Biochemist: The target is phosphoglycerate kinase from Eggerthellaceae, with this sequence: MGLDMYLTKRSAAARDEQGEMVAYWRKANHIHGWFERNVAYGELENCELYPVSFEQLMSLGITCQLVKANPESAPVLLPRQEGFFFGSSEYNDDYFMDVDDTLEIIRQVCDALQDGDELFYHAWW

The starting minibinder is: SLLLLYMVLSKRIKEIGALIAEESGPEEAEKAREAAVEWAAEYLMRAYKKEQREKKRKGKKKNGHHN

The predicted pose of the binder on its target:
């Protein structure tokens, strides 16, 4: 029970209908909130796929990098999002571990992404 | 495109830099900005290299006179 989060890549070259999971988060409610605000534009539906542009993903990366560089500003830069079973609202070690994980995910996606590939975010809760 | 990516990253660094300056002062904002610029430069270079590889795959553009 709880917030599961996914980033999937649909390869144009492979013509893969289902896509490949390239990221997974659990109860990283600050990352989910970012996708809700910046990709779904306010309201994100359970289990719905939302297209994510490369530029949007890079914007998340810059945000995560700046939170890492200035942790005391985390509540302003990348706030926790409240929700049933969304996890802790504290800016704790897990918060920053999820930030580091997101930066690594972005690095790996950037290395793997080909022209014409599509990215989608969805969450289950 | 590289121009769109540059514009997105530059705008975001400026916006967040202003927030950090307000929260932590200008010295901390400058340190954070420097780290963010280094991160952005790395990814702009990665995007440039990908763009050059894709241009070569689709055809010759820069070396047409030398082939």
């Amino acid at each position: 029970m709880g917030l599961d989060m996914y980033l999937t890549k649909r390869s144009a070259a492979a013509r893969d209908e289902q896509g490949e999971m390239v990221a997974y988060w659990r109860k990283a409610n600050h990352i989910h909130g970012w996708f809700e605000r910046n990709v779904a534009y306010g309201e994100l539906e359970n289990c719905e796929l939302y297209p994510v542009s490369f530029e949007q993903l890079m914007s998340l990366g810059i945000t995560c990098q700046l939170v890492k560089a200035n942790p005391e500003s985390a509540p302003v830069l990348l706030p926790r999002q409240e929700g049933f079973f969304f996890g802790s609202s504290e800016y704790n070690d897990d918060y920053f571990m999820d930030v580091d994980d997101t930066l690594e995910i972005i690095r790996q996606v950037c290395d793997a992404l080909q022209d014409g590939d599509e990215l989608f975010y969805h969450a289950w809760w | 495109s590289l121009l769109l990516l540059y514009m997105v990253l530059s705008k975001r660094i400026k916006e967040i830099g202003a927030l950090i300056a307000e929260e932590s002062g200008p010295e901390e904002a400058e340190k954070a900005r420097e780290a963010a610029v280094e991160w952005a430069a790395e990814y702009l270079m990665r995007a440039y290299k990908k763009e050059q590889r894709e241009k070569k795959r689709k055809g010759k553009k820069k070396n047409g006179h030398h082939n």

Nothing here is measured; the structures and the effects on binding are all computed predictions.

The first step is A32L/K50Q. Binder A32 grazes target L66, and binder K50 hydrogen-bonds to the target backbone at C110 and L113. Could this pair strengthen binding?

Structural biologist: No, predicted binding falls sharply, and the binder has no reliable placement on the target. Glutamine is shorter than lysine and uncharged, so it may hold that backbone less well, but the larger residue at 32 could also be responsible.

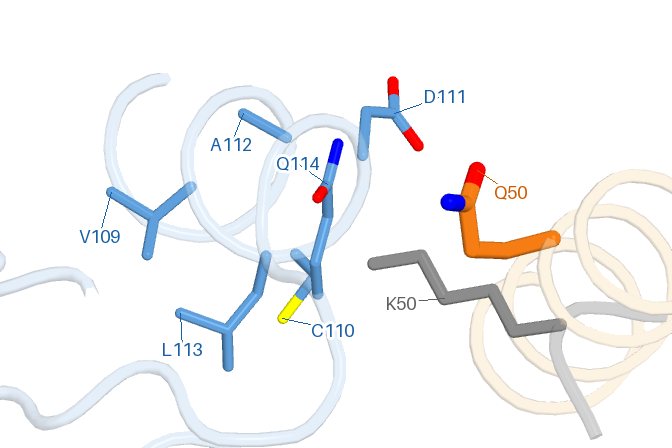
Binder swap K50Q beside target residues V109 to Q114, with the old side chain gray, the new one orange and the target blue. Throughout, dashed lines are the polar contacts of just the one model drawn; the description keeps to bonds found in a majority of the models.

Biochemist: Binder L19 rests against target V76 and L77. Is binding worse or better with L19H?

Structural biologist: Much worse, by prediction, with no dependable bound structure. Valine and leucine offer a greasy surface, which a polar histidine ring probably covers poorly.

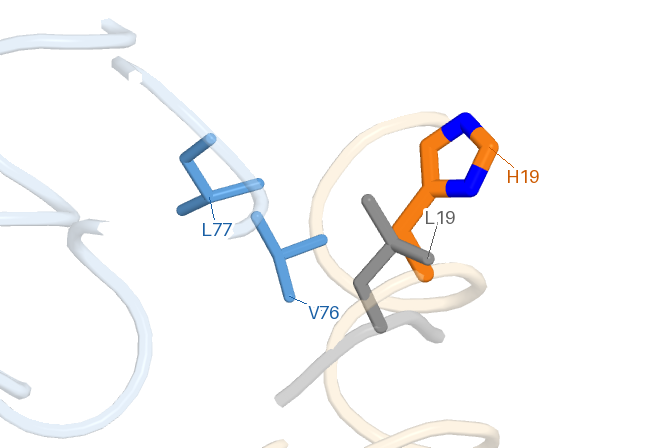
Binder swap L19H beside target V76 and L77.

Biochemist: S1, at the binder's tip, only brushes target E55. Does S1M make a better binder, a worse one or an equivalent?

Structural biologist: A far worse one is predicted, and its position on the target becomes uncertain. So faint an original contact doesn't explain so large a loss.

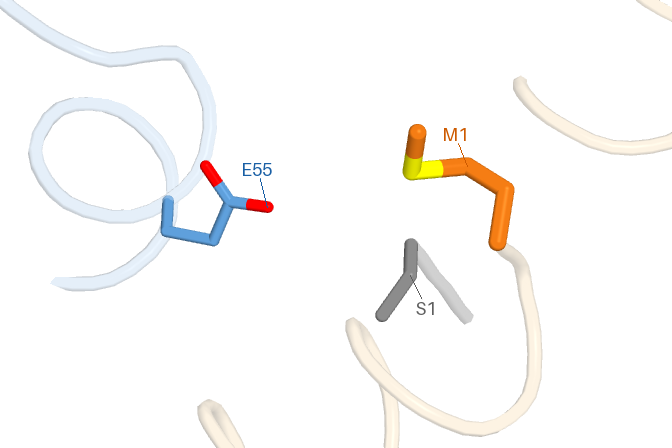
Binder swap S1M beside target E55.

Biochemist: Binder E23 lightly touches target S73 and V76, while binder A41 has no consistent partner. How does E23I/A41P stack up against the best design so far?

Structural biologist: Behind it in predicted binding. I23 settles against target E72, S73 and V76, and P41 stays out of contact. Elsewhere, binder L5 loses target M58 and binder V8 loses target E55. Proline may distort the second helix, though this step cannot separate the swaps.

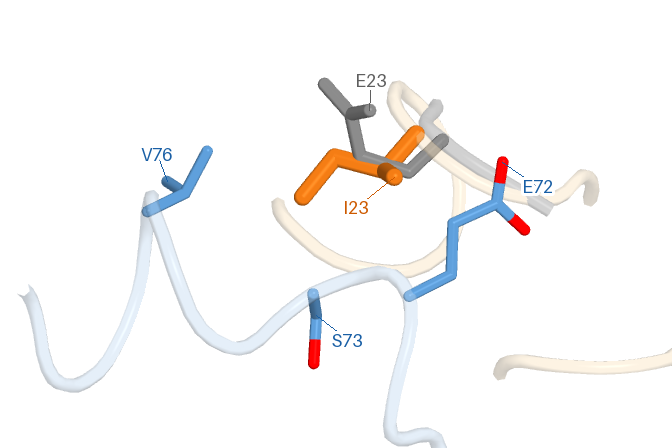
Binder swap E23I beside target E72, S73 and V76.

Biochemist: Binder A36 sits against target L66, and binder K50 bonds to the backbone of target C110 and L113. What is the expected outcome of A36I/K50F?

Structural biologist: Binding is expected to be severely impaired, and no convincing complex emerges. Isoleucine may crowd target L66, and a phenylalanine side chain cannot donate lysine's hydrogen bonds. Either could account for it.

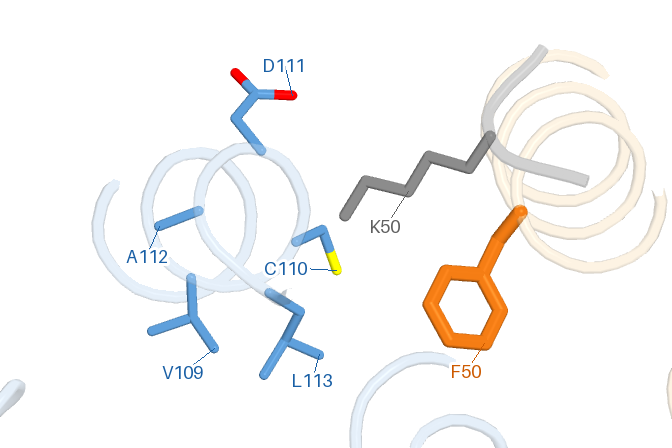
Binder swap K50F beside target residues V109 to L113.

Biochemist: K50M alone replaces that same backbone-bonding lysine. How does it perform against the best design so far?

Structural biologist: It is predicted to underperform badly, with no trustworthy docking. Methionine keeps much of the length but lacks the amino group, suggesting that the starting design depends on those bonds to target C110 and L113.

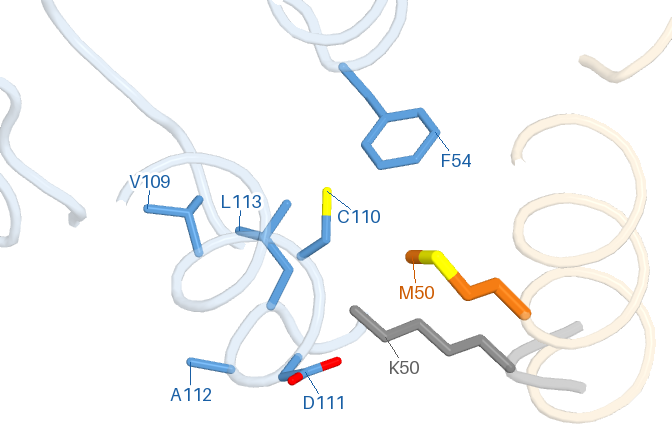
Binder swap K50M beside target F54 and V109 to L113.

Biochemist: Binder R12 leans on target I62, and binder W39 spreads across target M58, G61, I62, Q65, L103 and I106. Could R12F/W39Q boost binding?

Structural biologist: No, modelled binding drops steeply, and the new contacts can't be assigned. Glutamine probably cannot replace tryptophan on that largely nonpolar surface, although losing the arginine may matter too.

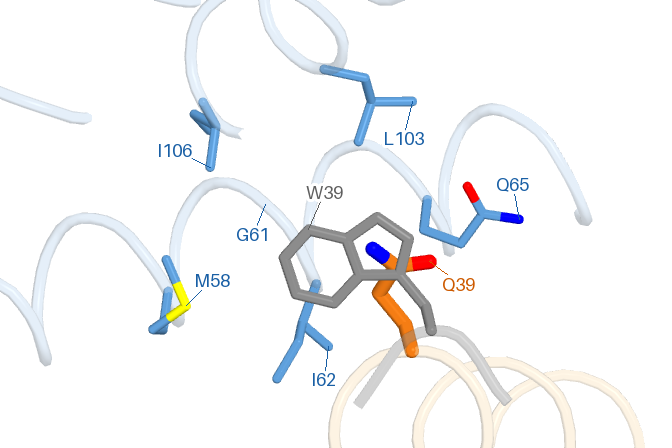
Binder swap W39Q beside target M58, G61, I62, Q65, L103 and I106.

Biochemist: R12V/A36V changes the binder residues lying against target I62 and L66, respectively. Is binding worse or better?

Structural biologist: Far worse in the prediction, which finds no clear binding arrangement. Valine branches close to the backbone and suits helices less well than arginine or alanine, so either swap might hurt. The starting sequence remains the best design so far.

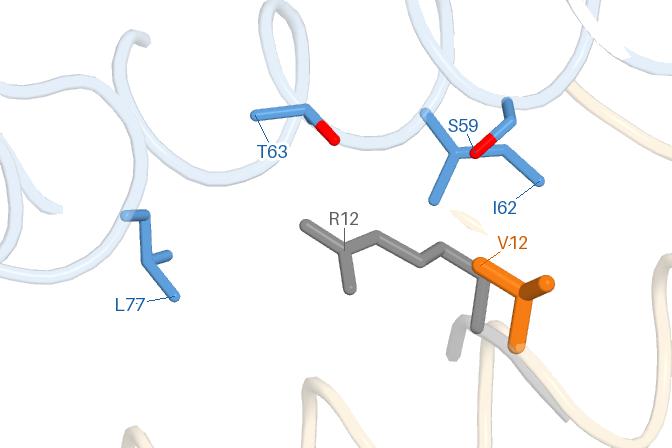
Binder swap R12V beside target S59, I62, T63 and L77.

Biochemist: L9, on the binder's first helix, contacts target M58 and I62. Is L9Q a better binder, a worse one or an equivalent?

Structural biologist: A better binder, as modelled, so L9Q is carried forward. Q9 keeps both contacts. Binder A40 now meets target I62, and binder Y43 trades target R107 for F54, touching it and hydrogen-bonding to its backbone. Binder V8 and I16 lose target E55 and T63, respectively. The gain may come from a shift in how the helices sit, since glutamine itself adds no partner.

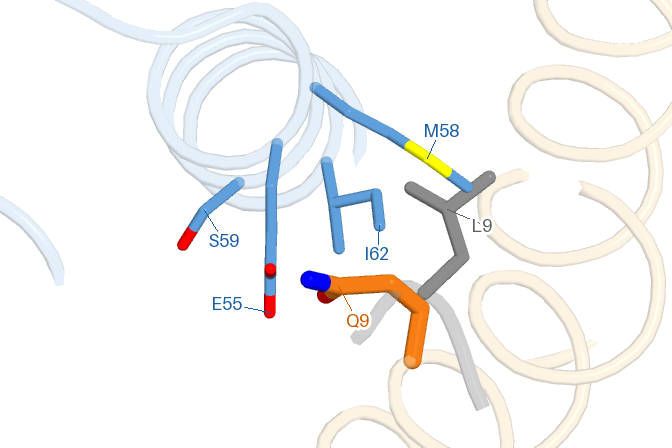
Binder swap L9Q beside target E55, M58, S59 and I62.

Biochemist: Binder W39 still covers target M58, G61, I62, Q65, L103 and I106. How does W39L stack up against the best design so far?

Structural biologist: Far behind in predicted binding, without a credible bound position. In this background, the smaller leucine presumably gives up more contact than the rest of the interface can spare.

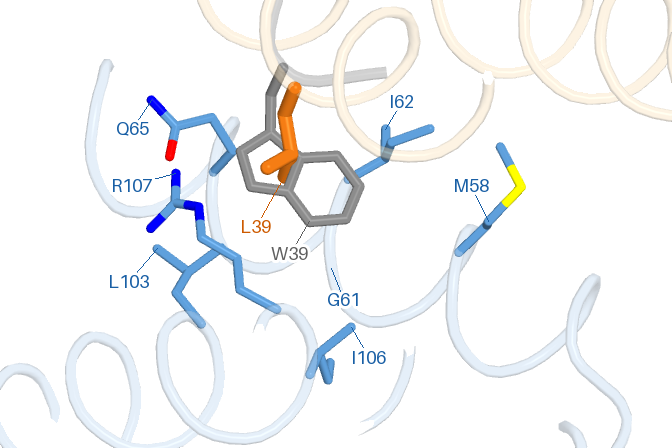
Binder swap W39L beside target M58, G61, I62, Q65, L103, I106 and R107.

Biochemist: Binder I16 nestles against target L66 and L77. What should we expect from I16E?

Structural biologist: Improved binding is predicted, and I16E joins L9Q in the best design so far. E16 still touches both leucines, and it also contacts and hydrogen-bonds to target T63. Binder Q9 gains bonds to target S59 and the E55 backbone, while binder K50 loses its bond to target C110 and binder L44 leaves target F54. Glutamate probably suits this mixed patch because its carbon stem lies against the leucines while its tip reaches the threonine.

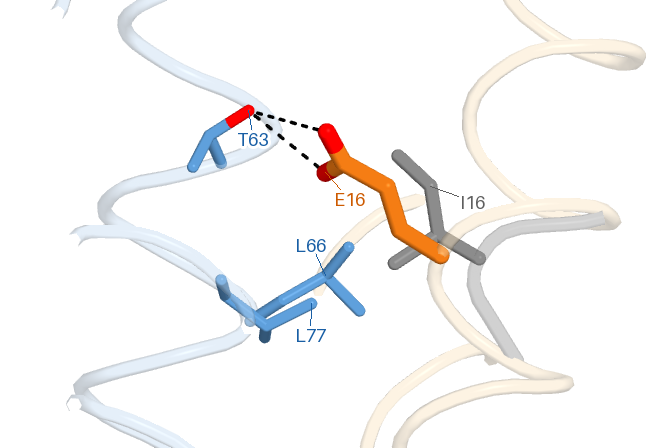
Binder swap I16E beside target T63, L66 and L77.

Biochemist: Binder A32 skims target L66, A69 and N70. Binder Y43 contacts target F54, M58, I106 and C110, and bonds to the F54 backbone. How does A32Y/Y43I affect the design?

Structural biologist: It is predicted to underperform by a wide margin. Y32 lies against target A69 and N70. I43 touches target F54, M58, R107 and C110, but loses I106 and the backbone bond. Binder E42 gains a salt bridge to target R107, while binder R12 and S24 lose hydrogen bonds to target N38 and N70, respectively. Extra bulk at 32 or the missing tyrosine at 43 could be unseating the helices.

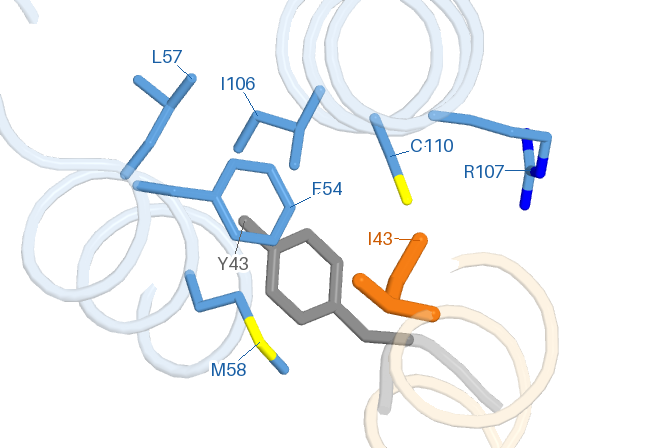
Binder swap Y43I beside target F54, L57, M58, I106, R107 and C110.

Biochemist: Binder E23 now rests on target V76. Could E23I alone strengthen binding?

Structural biologist: No, predicted binding stays about level, so E23 stays. Isoleucine touches target E72 and S73 as well as V76, but the extra contact apparently adds little. That points toward proline in the earlier E23I/A41P loss, though the background differs.

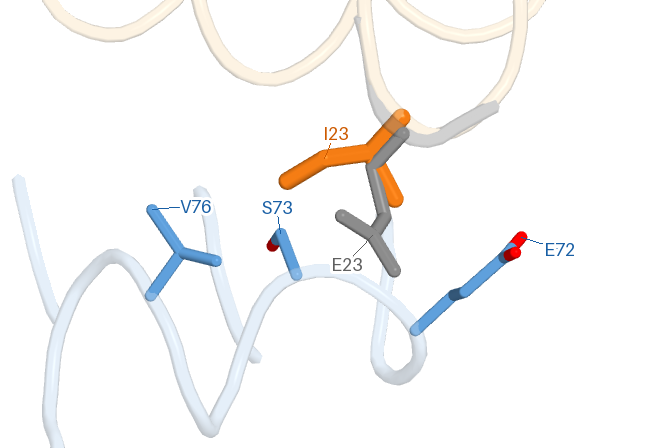
Binder swap E23I with target E72, S73 and V76.

Biochemist: Binder A32 makes only glancing contact with target L66, A69 and N70. Is binding worse or better with A32N?

Structural biologist: Much worse, as computed, with no well-defined complex. Every larger residue tried at 32 appears in a much poorer design, though only asparagine is tried alone. Alanine's small size and preference for helices may matter more than its contacts.

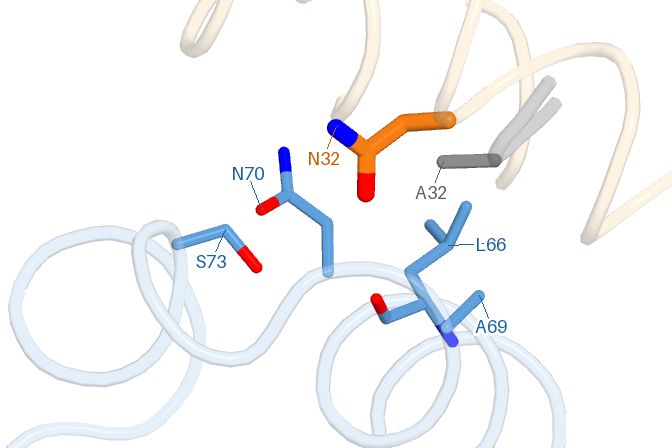
Binder swap A32N beside target L66, A69, N70 and S73.

Biochemist: Binder Q9 touches target M58, S59 and I62, bonding to S59 and the E55 backbone. Binder W39 retains its broad patch around target I62 and I106. Is Q9L/W39L better, worse or equivalent?

Structural biologist: It is a better binder by prediction, and both swaps are kept. The restored L9 lies on target M58 and S59, and L39 touches just I62 and Q65 of the target. Binder L4 and V8 gain target E55, and binder Y43 gains target G61, although other contacts go, including binder A40 with target I62.

W39L was very damaging alongside Q9 and I16, yet is accommodated alongside L9 and E16. Perhaps those residues support a seating that needs less bulk at 39, but neither swap can take the credit alone.

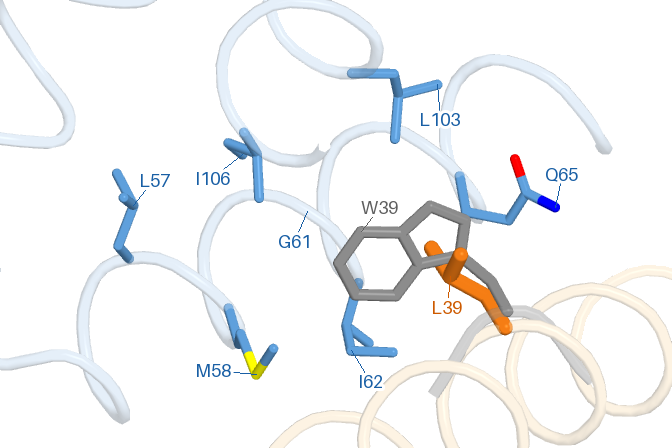
Binder swap W39L beside target L57, M58, G61, I62, Q65, L103 and I106.

Biochemist: Binder S24 hydrogen-bonds to target N70, and binder K50 again bonds to the backbone of both target C110 and L113. How does S24K/K50M stack up against the best design so far?

Structural biologist: Roughly level in predicted binding, so it isn't adopted. K24 forms a salt bridge with target E72, binder E28 picks up a bond to target N70, and M50 only brushes the lysine's former partners. K50M was very costly in the starting design. Here the new polar contacts may compensate, or the improved interface may need that lysine less.

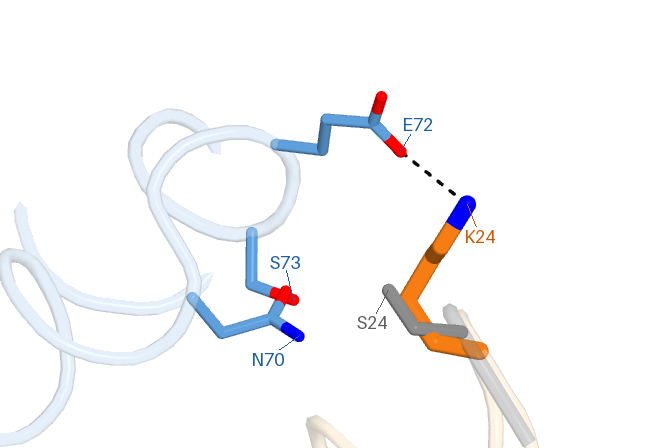
Binder swap S24K beside target N70, E72 and S73.

Biochemist: Which design is best overall?

Structural biologist: The one from the Q9L/W39L step, which differs from the start only by I16E/W39L. Its predicted binding is far better than the start's, and its interface is modelled with confidence.

Its sequence is: SLLLLYMVLSKRIKEEGALIAEESGPEEAEKAREAAVELAAEYLMRAYKKEQREKKRKGKKKNGHHN

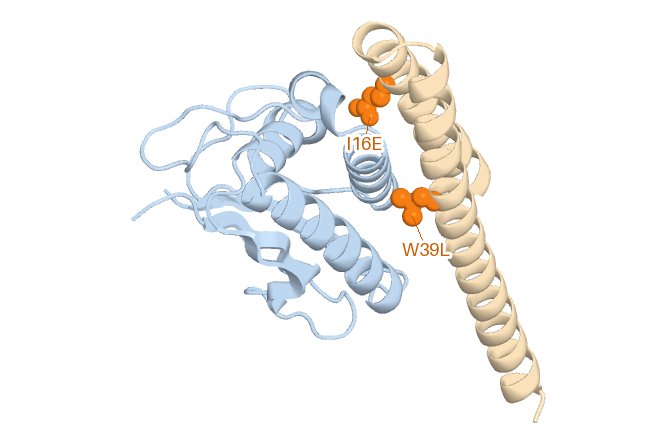
The whole final complex, with the target pale blue, the binder pale orange and the changed binder side chains, E16 and L39, as orange spheres.

Biochemist: What does this target want from a binder?

Structural biologist: The predictions favor two helices covering the target's nonpolar M58, I62, L66, V76 and L77, with hydrogen bonds around them. On the binder's first helix, the clearest preferences are glutamate at 16, reaching target T63, and nonpolar leucine at 19. Binder R12 also bonds to target N38 and S59, though its contribution is never isolated.

On the second helix, they favor small alanine at 32 and, on the weaker evidence of paired swaps, alanine at 36 and tyrosine at 43. Lysine at 50 holds the target backbone at C110 and L113, and its loss is tolerated only in the improved design with S24K. Binder positions 9 and 39 depend on context: glutamine at 9 helps alongside tryptophan at 39, while two leucines do better with E16 present.

The predictions argue against histidine at 19, extra bulk at 32, probably proline within the second helix and, for no evident reason, methionine at 1. They also caution against shrinking 39 or removing the lysine at 50 without support elsewhere in the interface.